The target was a bacterial BrnT family toxin, with this sequence: MKFVWDEHKNQINIKKHGVSFDEAKEVFDGSPLVYFDVDSSLNEDRYIAIGFSGARLLAVAFVNRDAGTTRIISARKALKSEEKRYGRGY

The starting binder was this nanobody, numbered sequentially along its chain: QVQLVESGGGLVQPGGSLRLSCVASGFTLSDYDMNWFRQAPGKEREFVAGVLANWGLTYYADSVKGRFTVSRDDAKNTVYLQMNSLKPEDTGVYYCKRSEDNRGGSLWGQGTQVTVSS

Folding the sequences together gives this model.
Amino acid sequence: MKFVWDEHKNQINIKKHGVSFDEAKEVFDGSPLVYFDVDSSLNEDRYIAIGFSGARLLAVAFVNRDAGTTRIISARKALKSEEKRYGRGY
Amino acid sequence: QVQLVESGGGLVQPGGSLRLSCVASGFTLSDYDMNWFRQAPGKEREFVAGVLANWGLTYYADSVKGRFTVSRDDAKNTVYLQMNSLKPEDTGVYYCKRSEDNRGGSLWGQGTQVTVSS
């Protein structure tokens, strides 16, 4: 499993959301809830993973490119609606 | 040449079941996210269900969750959509889509018609 990202986007994400992409990749070590991001899937298929990075629940936007590579686009704390969705398992 | 070919569509009564198949040629299906979309007459194409290349995790639109199951058979280079408890609102052309490669090209099948009617 490989993770890639734009380092400039990582710095913007840390400043804006308080979440690094290094922390965000931890979501994929657990059992995240994944869904297709209809609103963001314009030119490529984009997904949201909802899962824990240690003690906090994150929403991580990502795409997959060729087998074995996951590109992290953005990460933030989960919204209340996403917490409910995660608790339901769907 | 690379292509996706859907099959398994047809006319079915409400409450019935169908299994769609999408056979990939010219590439290894498991290297890509594979997604099912559908389009009803006069409506935009909408996401239905899919499976990620990595982890093999599956995901579903809310309207089909609990009723549809996506699966992948790597040996047959095929992705399936098992559709149970079909409703008239499930009627449409179902398309299989391979995610973009590093060159930016996604791949669509030609579609298979599913009609749910009495």

The structures were computer models, so every effect on binding described here is a prediction and not a measurement.

## Design 1: positions 52 and 101

With lysine in place of Leu52 and asparagine in place of Asp101, the nanobody was predicted to bind far less well, and the starting design remained the current lead. Leu52, in CDR2, had rested against the target's Val34, Tyr47 and Phe62, while Asp101, in CDR3, had only grazed the target. No reliable complex emerged after the swaps. A charge on that hydrophobic patch was the likelier culprit, though the pair could not be separated.

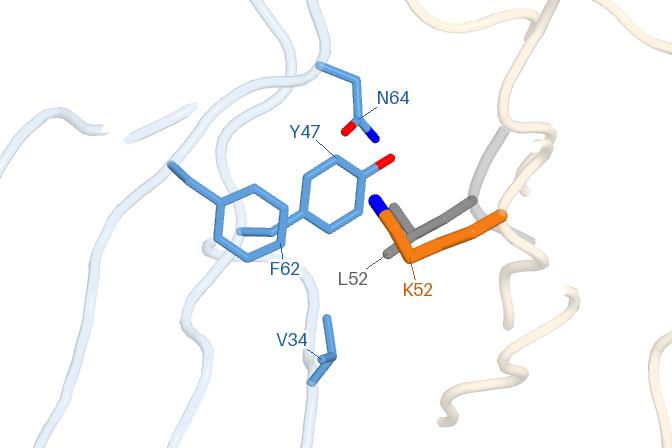
Lysine in place of binder Leu52, with the old side chain in gray, the new one in orange, and the target's Val34, Tyr47, Phe62 and Asn64 in blue. Throughout, dashed lines are the polar contacts of just the one model drawn; only those that persist from model to model count as bonds in the text.

## Design 2: positions 35 and 100

Glycine in place of Asn35, together with isoleucine in place of Glu100, was predicted to impair binding, and neither was kept. Asn35, in CDR1, had hydrogen-bonded to the target's Asp45 and Tyr47, which glycine has no side chain to reach. Glu100, in CDR3, had formed a salt bridge with the target's Arg65 while lying close to its Glu44. The new binding position was uncertain, so the loss of Asn35's bonds was only a plausible cause.

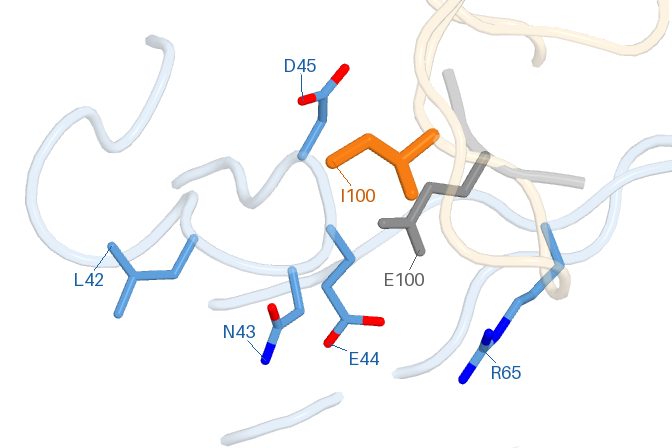
Isoleucine in place of binder Glu100, with target residues Leu42, Asn43, Glu44, Asp45 and Arg65.

## Design 3: position 100

Serine in place of Glu100, on its own, was predicted to improve binding, and this became the current lead. The small, neutral side chain gave up the salt bridge to the target's Arg65 but no longer pressed a negative charge against its Glu44. Next door, the binder's Ser99 gained a hydrogen bond to the target's Asp45. Those benefits apparently outweighed both the lost bridge and a new, unfavorable approach of the binder's Asp101 to the target's Asp66.

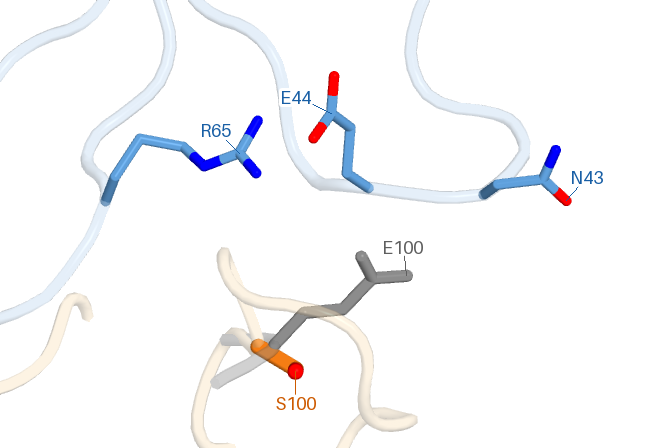
Serine in place of binder Glu100, with target residues Asn43, Glu44 and Arg65.

## Design 4: positions 33 and 59

Next came proline in place of Asp33 and threonine in place of Tyr59. Predicted binding weakened, and the lead stood. Asp33, in CDR1, had hydrogen-bonded to the target's Tyr47 and Asn64, whereas proline merely leaned on Asn64. In CDR2, threonine found hydrogen bonds to the backbone of the target's Val34 and Tyr35, but lost tyrosine's contact with Phe36 and its bond to Tyr47. Either set of losses could have mattered.

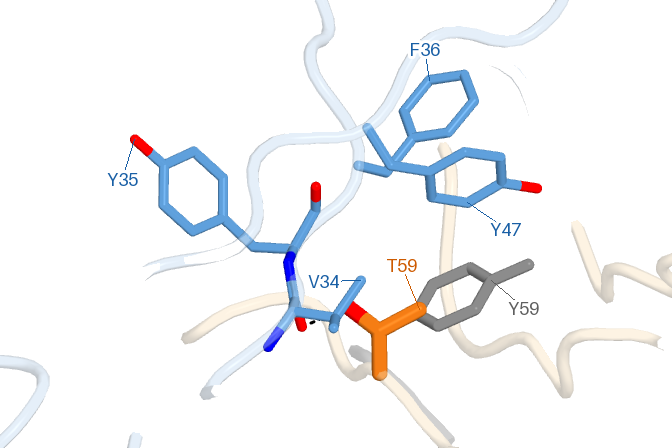
Threonine in place of binder Tyr59, with target residues Val34, Tyr35, Phe36 and Tyr47.

## Design 5: positions 31 and 35

Leucine in place of Asp31 and glutamine in place of Asn35 were predicted to impair binding severely, and both were dropped. Asp31, in CDR1, had lain against the target's Ala67, and Asn35 had bonded to its Asp45 and Tyr47. Glutamine offers the same amide one carbon farther out, perhaps too far for those partners. Without a dependable model of the complex, neither swap could be singled out.

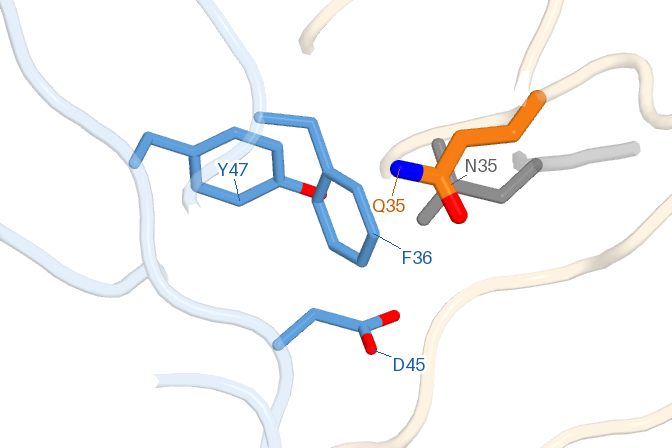
Glutamine in place of binder Asn35, with target residues Phe36, Asp45 and Tyr47.

## Design 6: positions 52 and 102

Methionine in place of Leu52, paired with methionine in place of Asn102, brought a steep fall in predicted binding, leaving the lead unchanged. Again no trustworthy arrangement was found. Methionine would keep position 52 hydrophobic, but might fit the target's Val34, Tyr47 and Phe62 less snugly than branched leucine. In CDR3, the other swap removed the amide with which Asn102 had bonded to the target's Asp66.

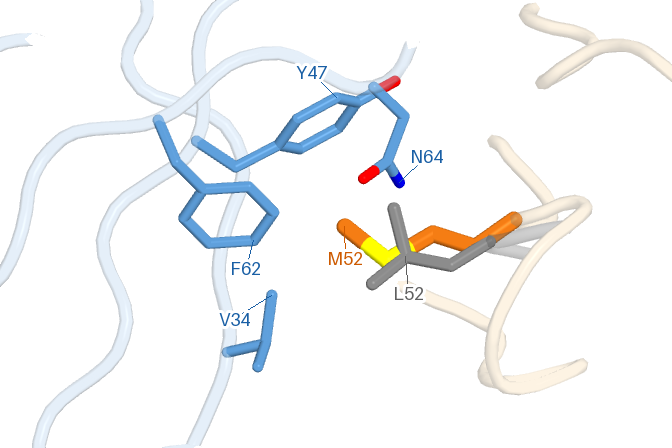
Methionine in place of binder Leu52, with target residues Val34, Tyr47, Phe62 and Asn64.

## Design 7: position 59

Isoleucine in place of Tyr59 left predicted binding essentially unchanged, so the lead kept its tyrosine. Isoleucine covered the same target residues, Val34, Phe36 and Tyr47, without the hydrogen bond to Tyr47, while the binder's Leu52 slipped off Val34. Neither the ring nor the hydroxyl therefore seemed indispensable.

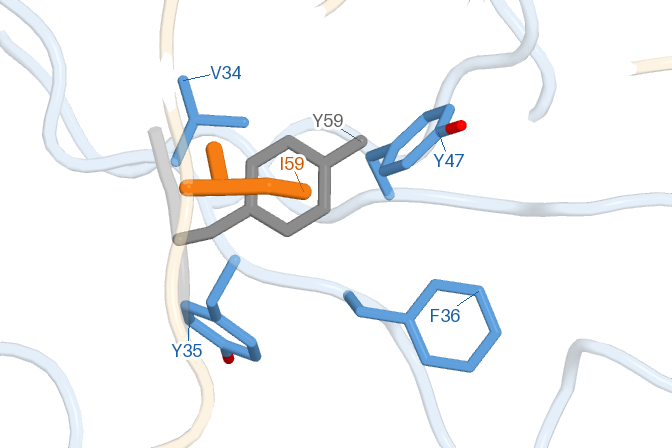
Isoleucine in place of binder Tyr59, with target residues Val34, Tyr35, Phe36 and Tyr47.

## Design 8: position 59

Phenylalanine in place of Tyr59 was predicted to impair binding and was set aside. The ring retained tyrosine's packing and also touched the target's Tyr35. Its missing bond to the target's Tyr47 could hardly be the whole explanation, since isoleucine lacked that too. The binder's Ser99 also lost its bond to the target's Asp45, hinting at a shift in the wider fit, but the contacts did not settle the cause.

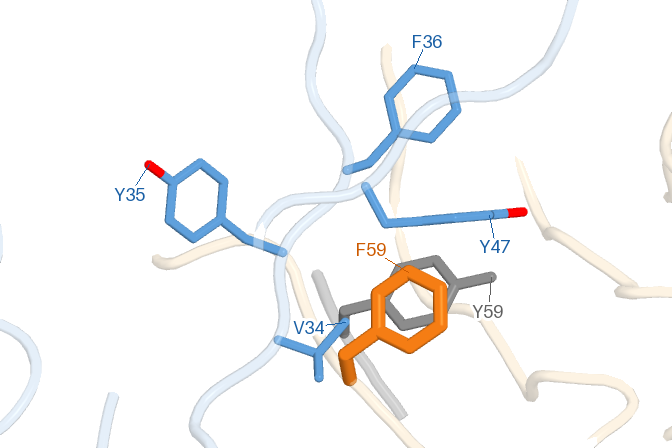
Phenylalanine in place of binder Tyr59, with target residues Val34, Tyr35, Phe36 and Tyr47.

## Design 9: positions 101, 102 and 103

This design put threonine in place of Asp101, leucine in place of Asn102 and serine in place of Arg103. Together they were predicted to improve binding, and all were carried into the new lead. Where Asp101 had faced the like charge of the target's Asp66, threonine formed a hydrogen bond. Leu102 traded asparagine's bond to Asp66 for packing against the target's Arg65. Ser103 bonded to Asp66 through both backbone and side chain, whereas arginine had made no lasting contact.

Offering hydroxyl groups to a carboxylate probably helped, though no swap could be credited alone. The gain came despite the binder's Asn54 losing its bonds to the target's Asn64 and Thr70.

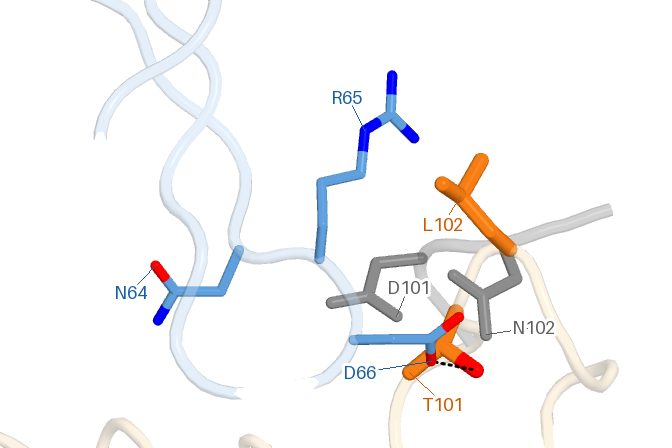
Threonine in place of binder Asp101 and leucine in place of Asn102, with target residues Asn64, Arg65 and Asp66.

## Design 10: positions 52, 99 and 100

Phenylalanine in place of Leu52, glycine in place of Ser99 and lysine in place of Ser100 were predicted to impair binding greatly, and none survived. Phenylalanine reached the same target residues as leucine, but glycine lost serine's hydrogen bond to the target's Asp45, and lysine only brushed the surface. The binder's Asp33 also parted from the target's Tyr47, and its Tyr59 from Phe36. The bulkier ring may have nudged these neighbors away, although the missing serine could also have been responsible.

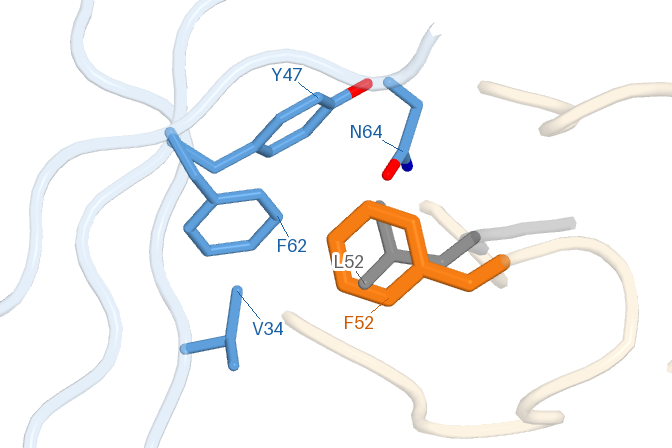
Phenylalanine in place of binder Leu52, with target residues Val34, Tyr47, Phe62 and Asn64.

## Design 11: positions 33 and 59

With serine in place of Asp33 and phenylalanine in place of Tyr59, predicted binding dropped sharply, and the lead held. Serine kept the hydrogen bond to the target's Asn64 but not the one to its Tyr47. Phenylalanine touched the target's Tyr35 and left Phe36, and the binder's Ser103 lost its backbone bond to the target's Asp66. Phenylalanine had already been unfavorable alone, so serine's share of the decline was unclear.

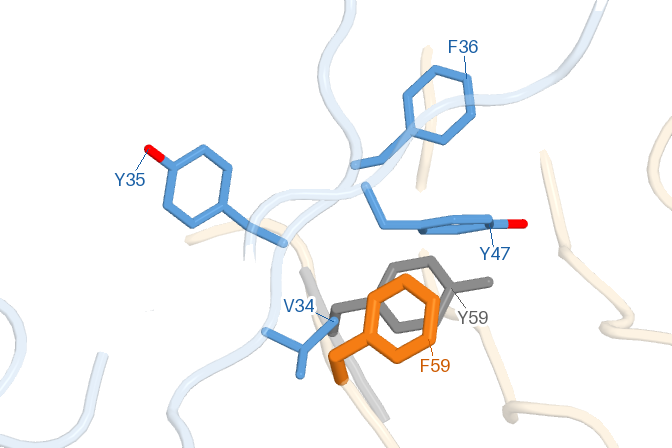
Phenylalanine in place of binder Tyr59, with target residues Val34, Tyr35, Phe36 and Tyr47.

## Design 12: positions 54 and 55

Methionine in place of Asn54 and arginine in place of Trp55, both in CDR2, were predicted to improve binding, and this design took over as the current lead. Asn54 had by then been scarcely engaged, while Trp55 covered the target's Met1, Phe28 and Phe62. Methionine now lay against those same residues and Thr70. Arginine stayed in touch with the target's Met1 and hydrogen-bonded to the backbone of its Phe28 and Gly30.

The pair seemed to divide the work, with a flexible hydrophobic chain taking over the packing and a long donor reaching the backbone. The binder's Ser99 also gained a bond to the target's Tyr47.

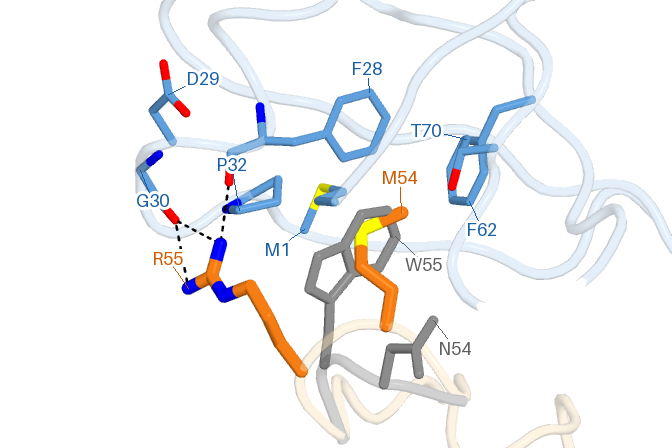
Arginine in place of binder Trp55 and methionine in place of Asn54, with target residues Met1, Phe28, Asp29, Gly30, Pro32, Phe62 and Thr70.

## Design 13: positions 31 and 52

Asparagine in place of Asp31 and valine in place of Leu52 were predicted to impair binding heavily, and were discarded. The complex could not be modeled with confidence. Since Asp31 had been only marginally in contact, suspicion fell on valine, which might be too short to span the target's Val34, Tyr47 and Phe62.

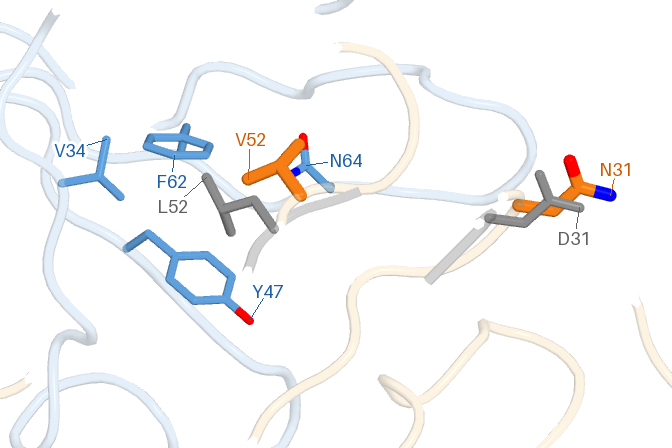
Valine in place of binder Leu52 and asparagine in place of Asp31, with target residues Val34, Tyr47, Phe62 and Asn64.

## Design 14: positions 101 and 103

Asparagine in place of Thr101, alongside tyrosine in place of Ser103, lowered predicted binding, so the lead was retained. Both original residues had hydrogen-bonded to the target's Asp66. Their replacements only packed, asparagine against the target's Arg65 and tyrosine against Asp66, suggesting that polar groups needed the right reach here. The binder's Asp33 also lost its bond to the target's Tyr47.

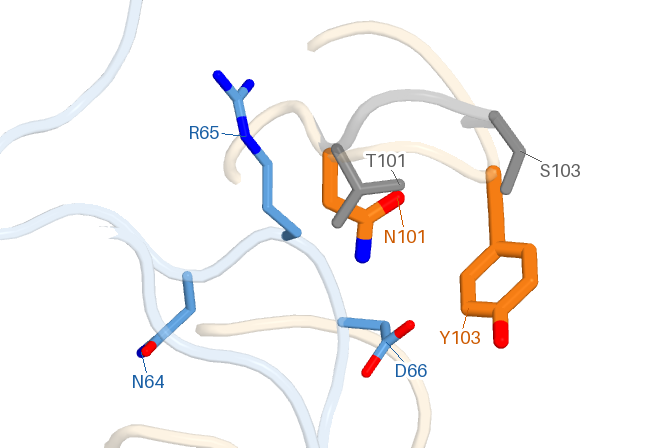
Asparagine in place of binder Thr101 and tyrosine in place of Ser103, with target residues Asn64, Arg65 and Asp66.

## Design 15: positions 57, 58 and 99

Methionine in place of Leu57, valine in place of Thr58 and glutamine in place of Ser99 produced a large predicted loss of binding, and none was adopted. In CDR2, Leu57 had rested on the target's Pro32 and Val34, while Thr58 hardly made contact. Ser99 had bonded to the target's Asp45 and Tyr47, where glutamine may have been too long. No convincing complex was available to check that idea.

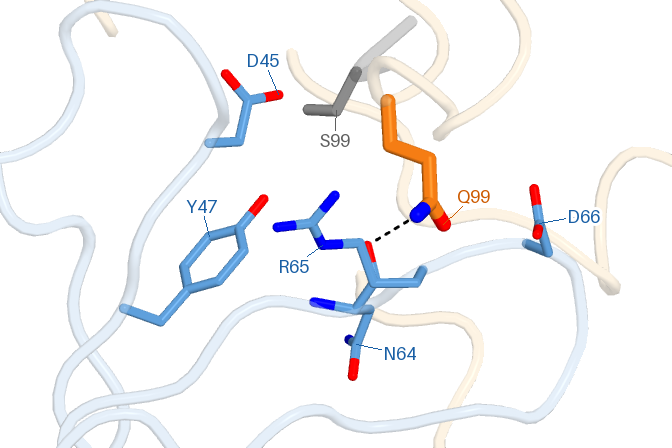
Glutamine in place of binder Ser99, with target residues Asp45, Tyr47, Asn64, Arg65 and Asp66.

## Design 16: positions 32 and 57

Serine in place of Tyr32 and phenylalanine in place of Leu57 were predicted to impair binding, and the lead stayed put. Serine lost tyrosine's faint contact from CDR1 to the target's Asn64. Phenylalanine sat on the target's Pro32 and Val34 as leucine had, while the binder's Leu52 came off Val34. These modest changes did not clearly explain the result.

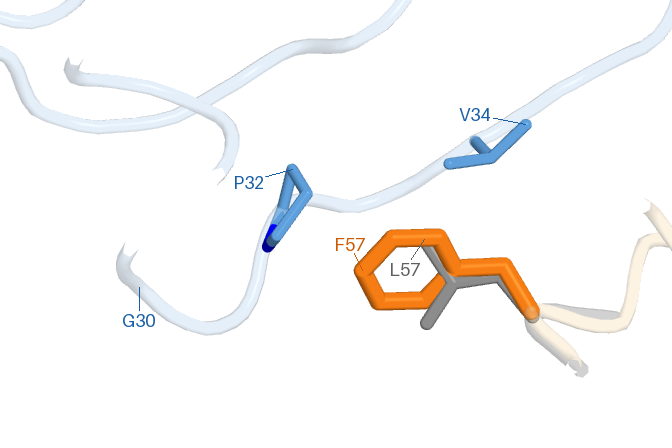
Phenylalanine in place of binder Leu57, with target residues Gly30, Pro32 and Val34.

## Design 17: positions 55 and 101

Alanine in place of Arg55 and arginine in place of Thr101 were predicted to impair binding markedly, and neither was kept. Alanine lost arginine's bonds to the target backbone and its contact with Met1, and the neighboring Met54 withdrew from the target's Phe28 and Phe62. Arg101 formed a salt bridge with the target's Asp66, but both it and Leu102 no longer packed against the target's Arg65. The new bridge apparently could not make up for those losses.

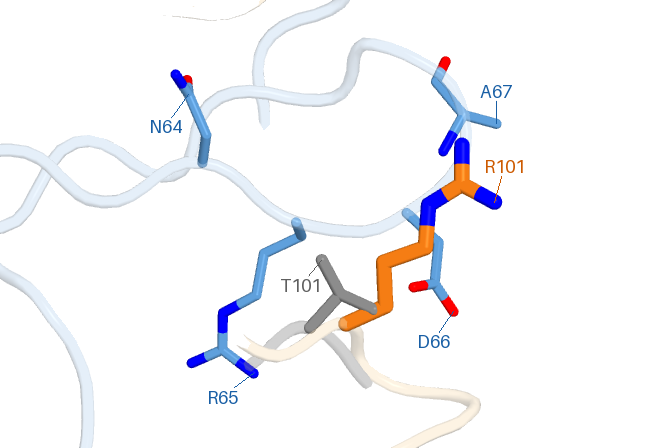
Arginine in place of binder Thr101, with target residues Asn64, Arg65, Asp66 and Ala67.

## What the predictions favored

Design 12 was the best overall, combining its own swaps with those of designs 3 and 9. It was predicted to bind far better than the starting nanobody, with moderate confidence in the modeled interface.

Its sequence was: QVQLVESGGGLVQPGGSLRLSCVASGFTLSDYDMNWFRQAPGKEREFVAGVLAMRGLTYYADSVKGRFTVSRDDAKNTVYLQMNSLKPEDTGVYYCKRSSTLSGGSLWGQGTQVTVSS

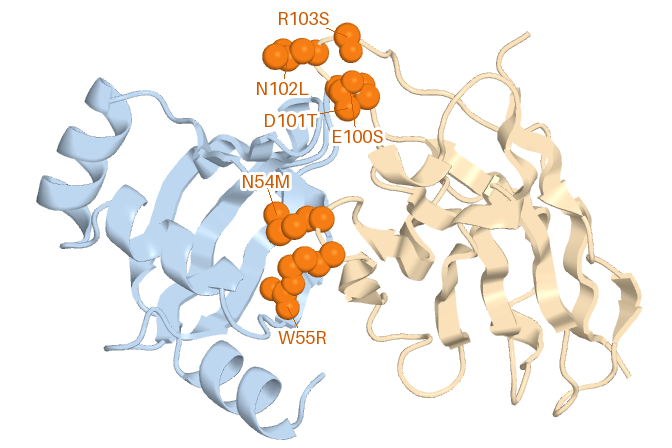
The final complex, with the target in pale blue, the binder in pale orange and the side chains that differ from the start as orange spheres.

On the target's strands, the predictions favored hydrophobic cover of the right shape. The binder's Leu52 lay on Val34, Tyr47 and Phe62, and every design replacing it fared far worse, though always with other swaps. Leu57 covered the target's Pro32 and Val34. Position 59 accepted tyrosine or isoleucine, while phenylalanine was disfavored. The framework supplied Phe37 and Phe47 against the target's Phe36, and salt bridges from Asp62 to the target's Arg85 and from Lys97 to its Asp45. Around the target's Met1 and Phe28, the favored pairing was hydrophobic Met54 with Arg55 bonding to the backbone.

The target's Asp45, Tyr47 and Asn64 were best served by short polar side chains, the binder's Asp33, Asn35 and Ser99. Near the target's Glu44 and Asp66, the predictions favored small, neutral hydroxyl residues at binder positions 100, 101 and 103, with Leu102 against the target's Arg65. They argued against putting negative charge beside those acidic residues, lengthening or removing the short hydrogen-bonding side chains, and gaining a salt bridge at the expense of the surrounding fit.